Interviewer: The target is the 1,6-anhydro-N-acetylmuramyl-L-alanine amidase AmpD from Pseudomonadota.

Target sequence: MLAKQGVAPKNTHWAIDQDGWCAGATQLPSPNYGVRPAASEISLIVLHNISLPAGQFGGGYIQDLFLNRLNCDLHPSFNDLRELKVSAHFLILRDGSLLQCVSTLARAWHAGVSAFEGRSGCNDFSIGIELEGSDEIAFEAQQYQTLAALCRALLQRFAIQHIVGHNEIAPGRKTDPGPCFDWQHLQTLLQD

Starting minibinder: MTLAEMVRVVRELGGDVDEENDEGRVAERAAEALRALGYPSAEAVPDPTRRRQLRRILRYAEW

Designer: All structures and outcomes here are computed, with none confirmed by experiment.

Interviewer: What does D22V+R59M do to the starting binder?

Designer: It brings a large predicted loss. Binder D22 originally forms a salt bridge with target R107 from a loop, while R59, in helix 3, hydrogen-bonds to the backbone of target D80 and R82. Hydrophobic side chains can do neither, which may be why the mutant has no reliable placement.

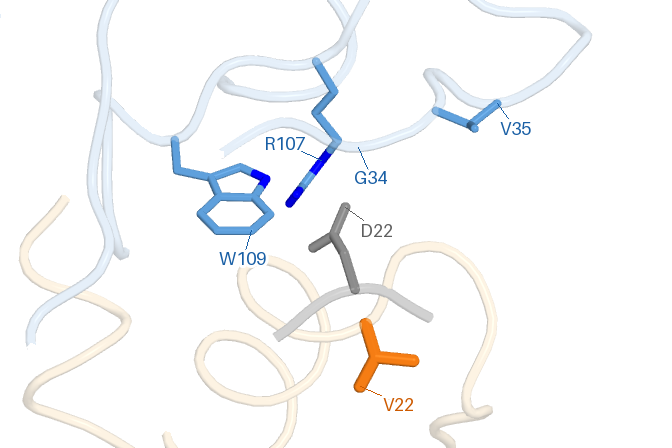
D22V is overlaid on the earlier pose near target R107 and W109, with the old side chain gray, the new one orange and target residues blue. These views use one predicted model apiece and draw its polar contacts as dashes; some don't hold up in repeat predictions, and the text doesn't count them.

Interviewer: What about R59E+E62D?

Designer: Predicted binding is improved, making this the current lead. The binder shifts, and E59 only grazes the target. Where E62 offered just a backbone hydrogen bond to target R173, the shorter D62 forms a salt bridge with it and rests against target G112. That pairing plausibly helps, though neither edit is tested alone.

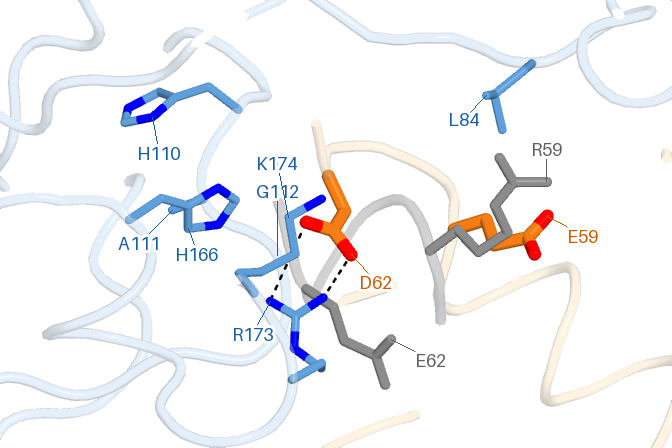
R59E+E62D is shown near target L84, G112 and R173, with the old binder overlaid on the new pose.

Interviewer: How does L58Y+Y60K fare on that background?

Designer: Predicted affinity increases, and both helix 3 edits carry forward. Y58 gives up leucine's contact with target V113, while K60 stays against target L84 and hydrogen-bonds to the backbone of K85 instead of E83. The binder shifts again, adding hydrogen bonds from its D22 to target W109 and its R25 to target V35, so the benefit may be indirect.

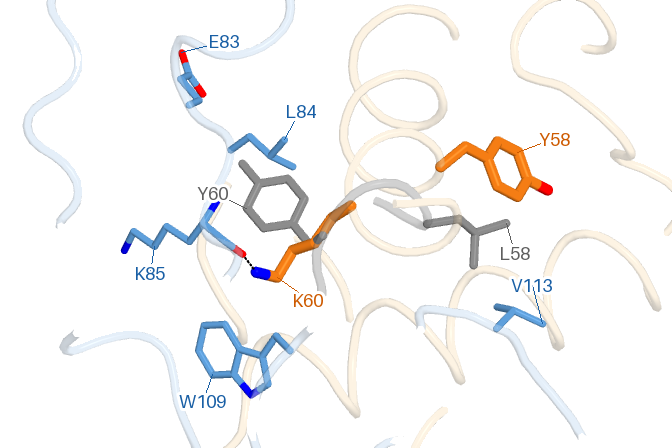
L58Y+Y60K appears with target E83, L84, K85 and V113.

Interviewer: And R35H+D62R?

Designer: That is expected to hurt badly. Binder R35, in helix 2, only brushed target V113, and histidine makes no lasting contact. R62 keeps the backbone hydrogen bond to target R173 but loses the salt bridge. Placing two positive charges together is the likelier problem.

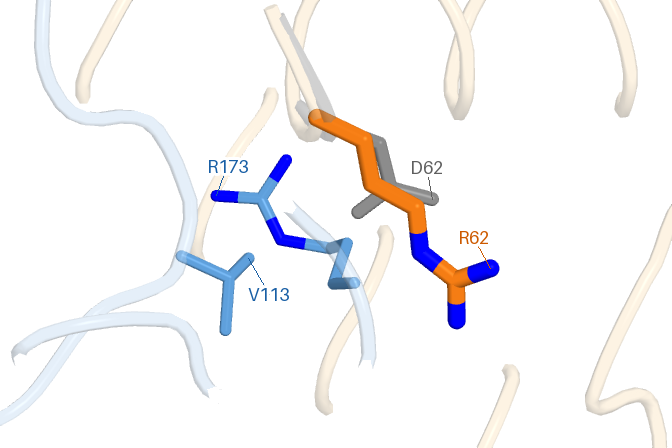
D62R is drawn beside target V113 and R173.

Interviewer: What happens with E23W+D62L?

Designer: Predicted binding is sharply reduced. Binder E23, in helix 2, pairs with target K85, as D62 does with target R173. The replacements still touch those partners, but both salt bridges vanish, suggesting that hydrophobic contact is a poor substitute for complementary charge here.

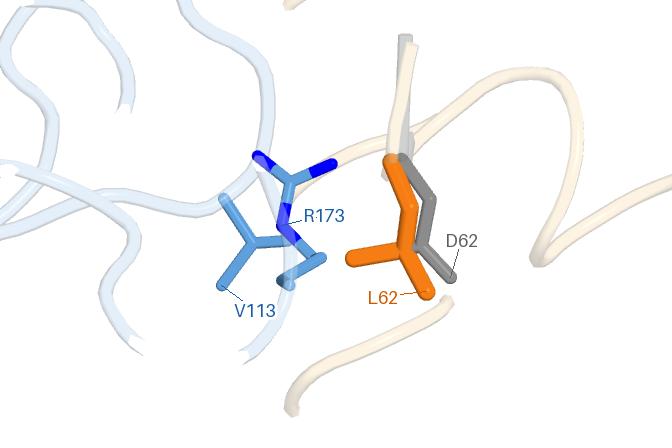
D62L is shown with target V113 and R173.

Interviewer: How about E28S+E32W?

Designer: The predicted loss is large. In helix 2, binder E28 pairs with target R107, hydrogen-bonds to N123 and lies against G112 and V113, while binder E32 also touches V113. Serine may be too short, or tryptophan too bulky, but there is no dependable pose to distinguish these explanations.

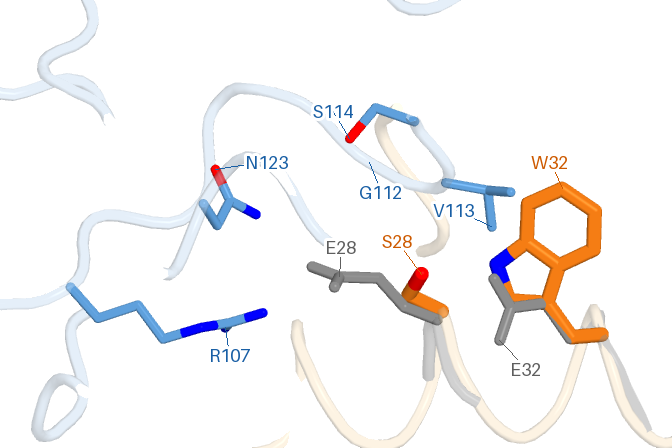
E28S+E32W is overlaid on the earlier pose near target R107, V113 and N123.

Interviewer: What comes of D22S+G24N?

Designer: Predicted affinity decreases steeply, and the binder's placement becomes uncertain. In the current lead, D22 bonds with target R107 and W109, and G24 skims the same pair. Serine removes the charge, while asparagine adds a side chain where there may be little room.

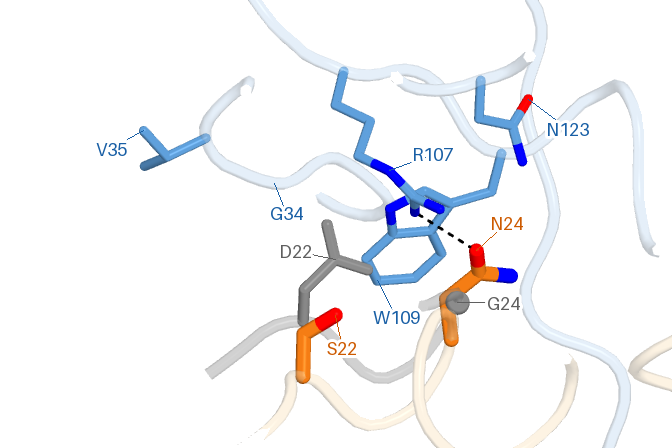
D22S+G24N appears near target G34, V35, R107 and W109.

Interviewer: And D62R+W63R?

Designer: It gives a large predicted loss, with no trustworthy pose. The binder's terminal W63 normally nestles among target I50, L65, L84, V86 and H110. Arginine probably suits that mostly hydrophobic pocket poorly, and the other edit removes the acid facing target R173.

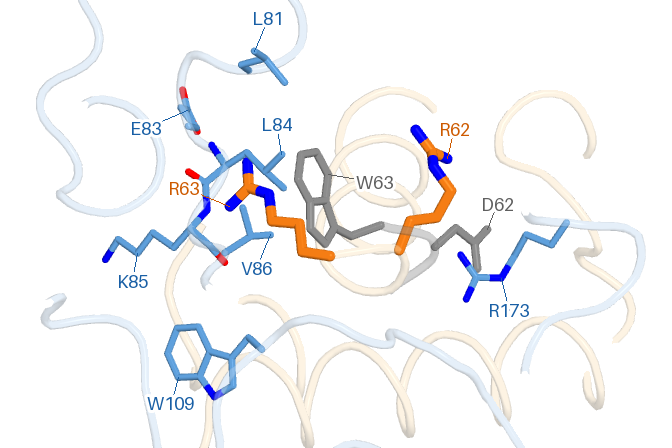
D62R+W63R is overlaid on the earlier pose near target L84, V86 and R173.

Interviewer: What does E28T+A61T do?

Designer: Predicted binding is greatly reduced. Threonine cannot reproduce binder E28's salt bridge to target R107. Binder A61, in helix 3, shares a backbone hydrogen bond with target V113, which a branched side chain might disturb. The modelled placement is too uncertain to confirm either idea.

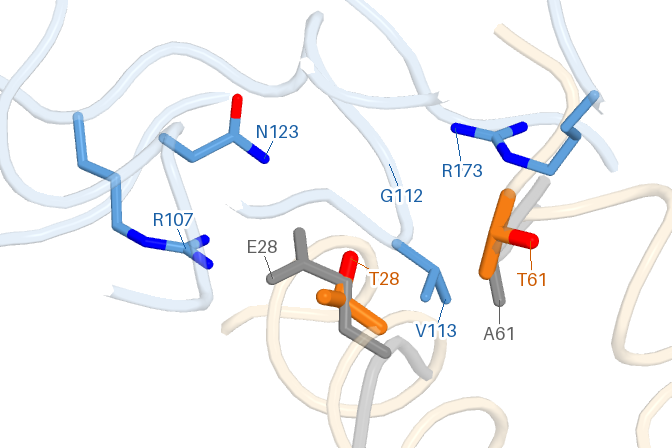
E28T+A61T is drawn with target R107, V113, N123 and R173.

Interviewer: How does L3V+E59R compare?

Designer: It is a predicted gain and becomes the current lead. Binder position 3, in helix 1, makes no persistent target contact with either residue. E59 sat near the like-charged target D80, whereas the restored arginine forms a salt bridge with D80, hydrogen-bonds to its backbone and touches target L84. Turning repulsion into attraction is a plausible explanation, although L3V may contribute.

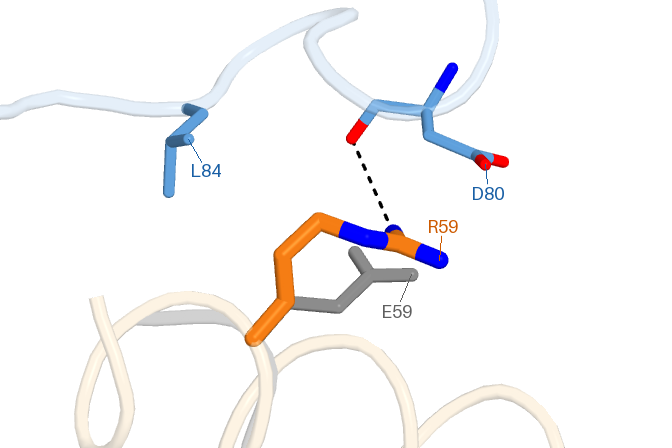
E59R is shown beside target D80 and L84.

Interviewer: What about K60L+W63H?

Designer: Predicted affinity decreases. L60 still touches target L84 but loses the hydrogen bond to K85. H63 keeps target V86 and H110 and finds new hydrogen bonds, yet lets go of target I50, L65, L84 and R173. The smaller, more polar ring probably fills the pocket less well.

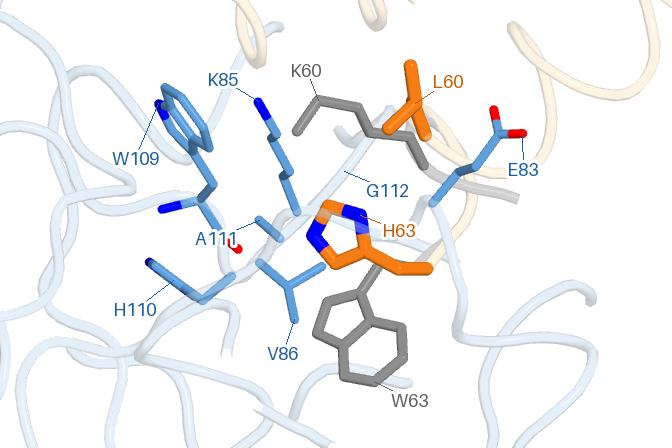
K60L+W63H appears with target K85, V86, W109 and H110.

Interviewer: And E23P+D62T?

Designer: The pair is expected to hurt considerably. P23 still touches target W109, and T62 retains the backbone hydrogen bond to target R173, but the salt bridges to K85 and R173 disappear. Missing charge again seems a likely cause.

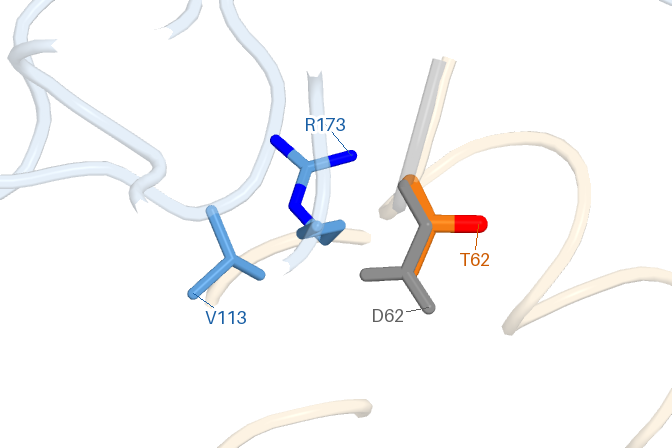
D62T is drawn near target V113 and R173.

Interviewer: Where does E23W+E28S land?

Designer: Predicted binding is much reduced. W23 leans on target K85 and W109 without a salt bridge, and S28 no longer reaches target R107 or N123. Binder R59 also loses its salt bridge to target D80. Since D62 is unedited, charge pairs beyond that position appear to matter too.

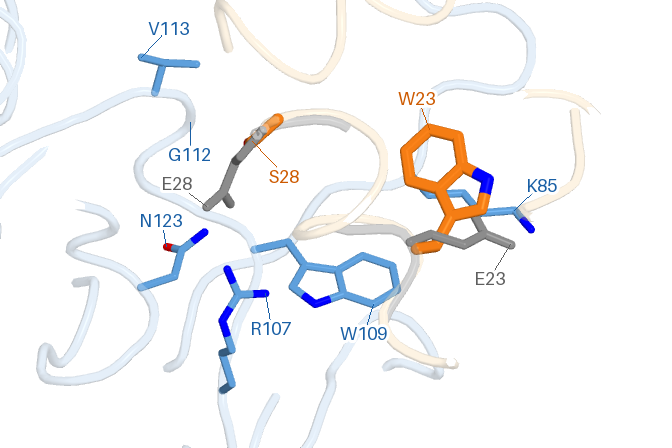
E23W+E28S is shown with target K85, R107, W109 and N123.

Interviewer: What is the result of E28D+D62I?

Designer: A predicted loss. D28 keeps its charge but loses target R107 and N123, suggesting that glutamate's length matters. I62 touches target R173 without the salt bridge. The contacts don't explain why this costs less than the other mutants that remove these acids.

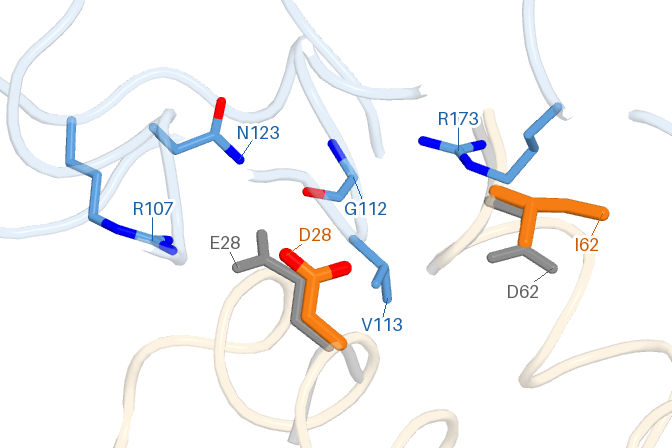
E28D+D62I appears beside target R107, N123 and R173.

Interviewer: How about A61L+D62N?

Designer: Predicted affinity decreases greatly. L61's backbone bonds to target R173 instead of V113, and N62's to target K174 instead of R173, with the salt bridge gone. Added bulk, lost charge or both may reseat this end of helix 3.

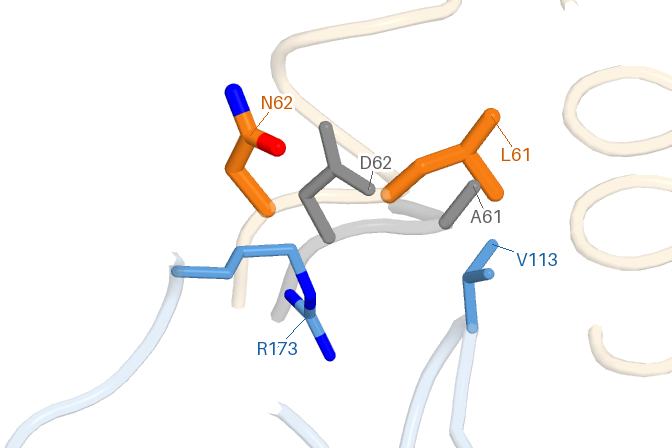
A61L+D62N is drawn with target V113 and R173.

Interviewer: What happens with R25P+E28Q?

Designer: There is a large predicted loss, and no convincing pose emerges. Binder R25 normally pairs with target D124 and hydrogen-bonds to the backbone of target V35. Proline offers neither interaction and may distort helix 2, while glutamine lacks the charge E28 presents to target R107.

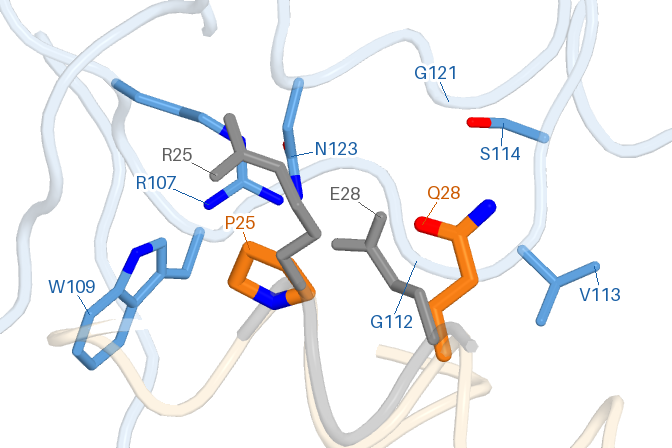
R25P+E28Q is shown near target R107, W109 and N123.

Interviewer: And E23L+D62P?

Designer: It is expected to hurt severely. The acids facing target K85 and R173 are both removed, and proline could bend the binder's backbone just before W63. That remains an inference, because the mutant cannot be placed reliably.

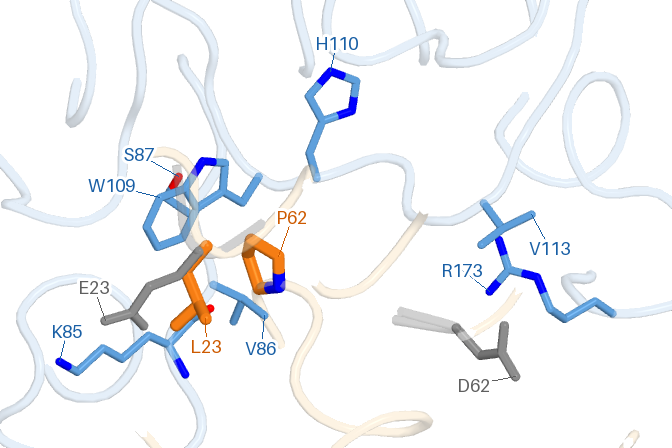
E23L+D62P is overlaid on the earlier pose near target K85, W109 and R173.

Interviewer: Which design comes out best overall?

Designer: The one carrying L3V+L58Y+Y60K+E62D, with position 59 back at its original arginine. Its predicted binding is greatly improved over the start, and its interface is modelled with confidence.

Final sequence: MTVAEMVRVVRELGGDVDEENDEGRVAERAAEALRALGYPSAEAVPDPTRRRQLRRIYRKADW

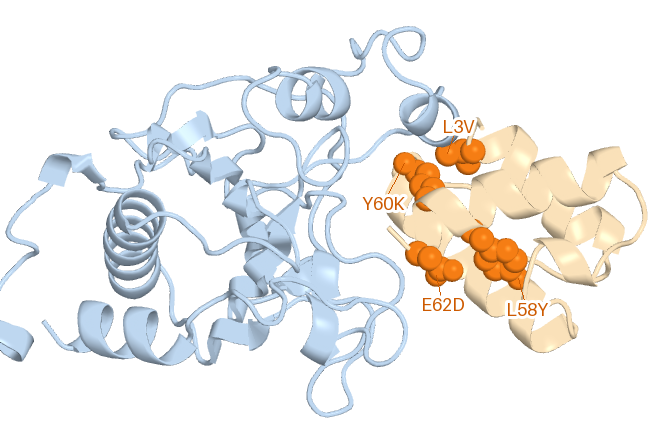
The final complex has the target in pale blue and the binder in pale orange, with side chains that differ from the start as orange spheres.

Interviewer: What does this target want from a binder?

Designer: The predictions favor a large aromatic anchor supported by matched charges. Binder W63 fills the pocket lined by target I50, L65, L84, V86 and H110. Beside it, they favor aspartate at 62 for target R173, a small alanine at 61 by target V113, lysine at 60 by the backbone of target K85, and arginine at 59 for target D80.

On the binder's other contact patch, they favor acids at 22 and 28 for target R107, with glutamate's reach at 28, plus an acid at 23 for target K85 and arginine at 25 for target D124.

They disfavor neutralizing or reversing those acids, putting proline at these contacts, and replacing the tryptophan with a polar or charged residue. Because the edits come in pairs, each single-position preference is an inference.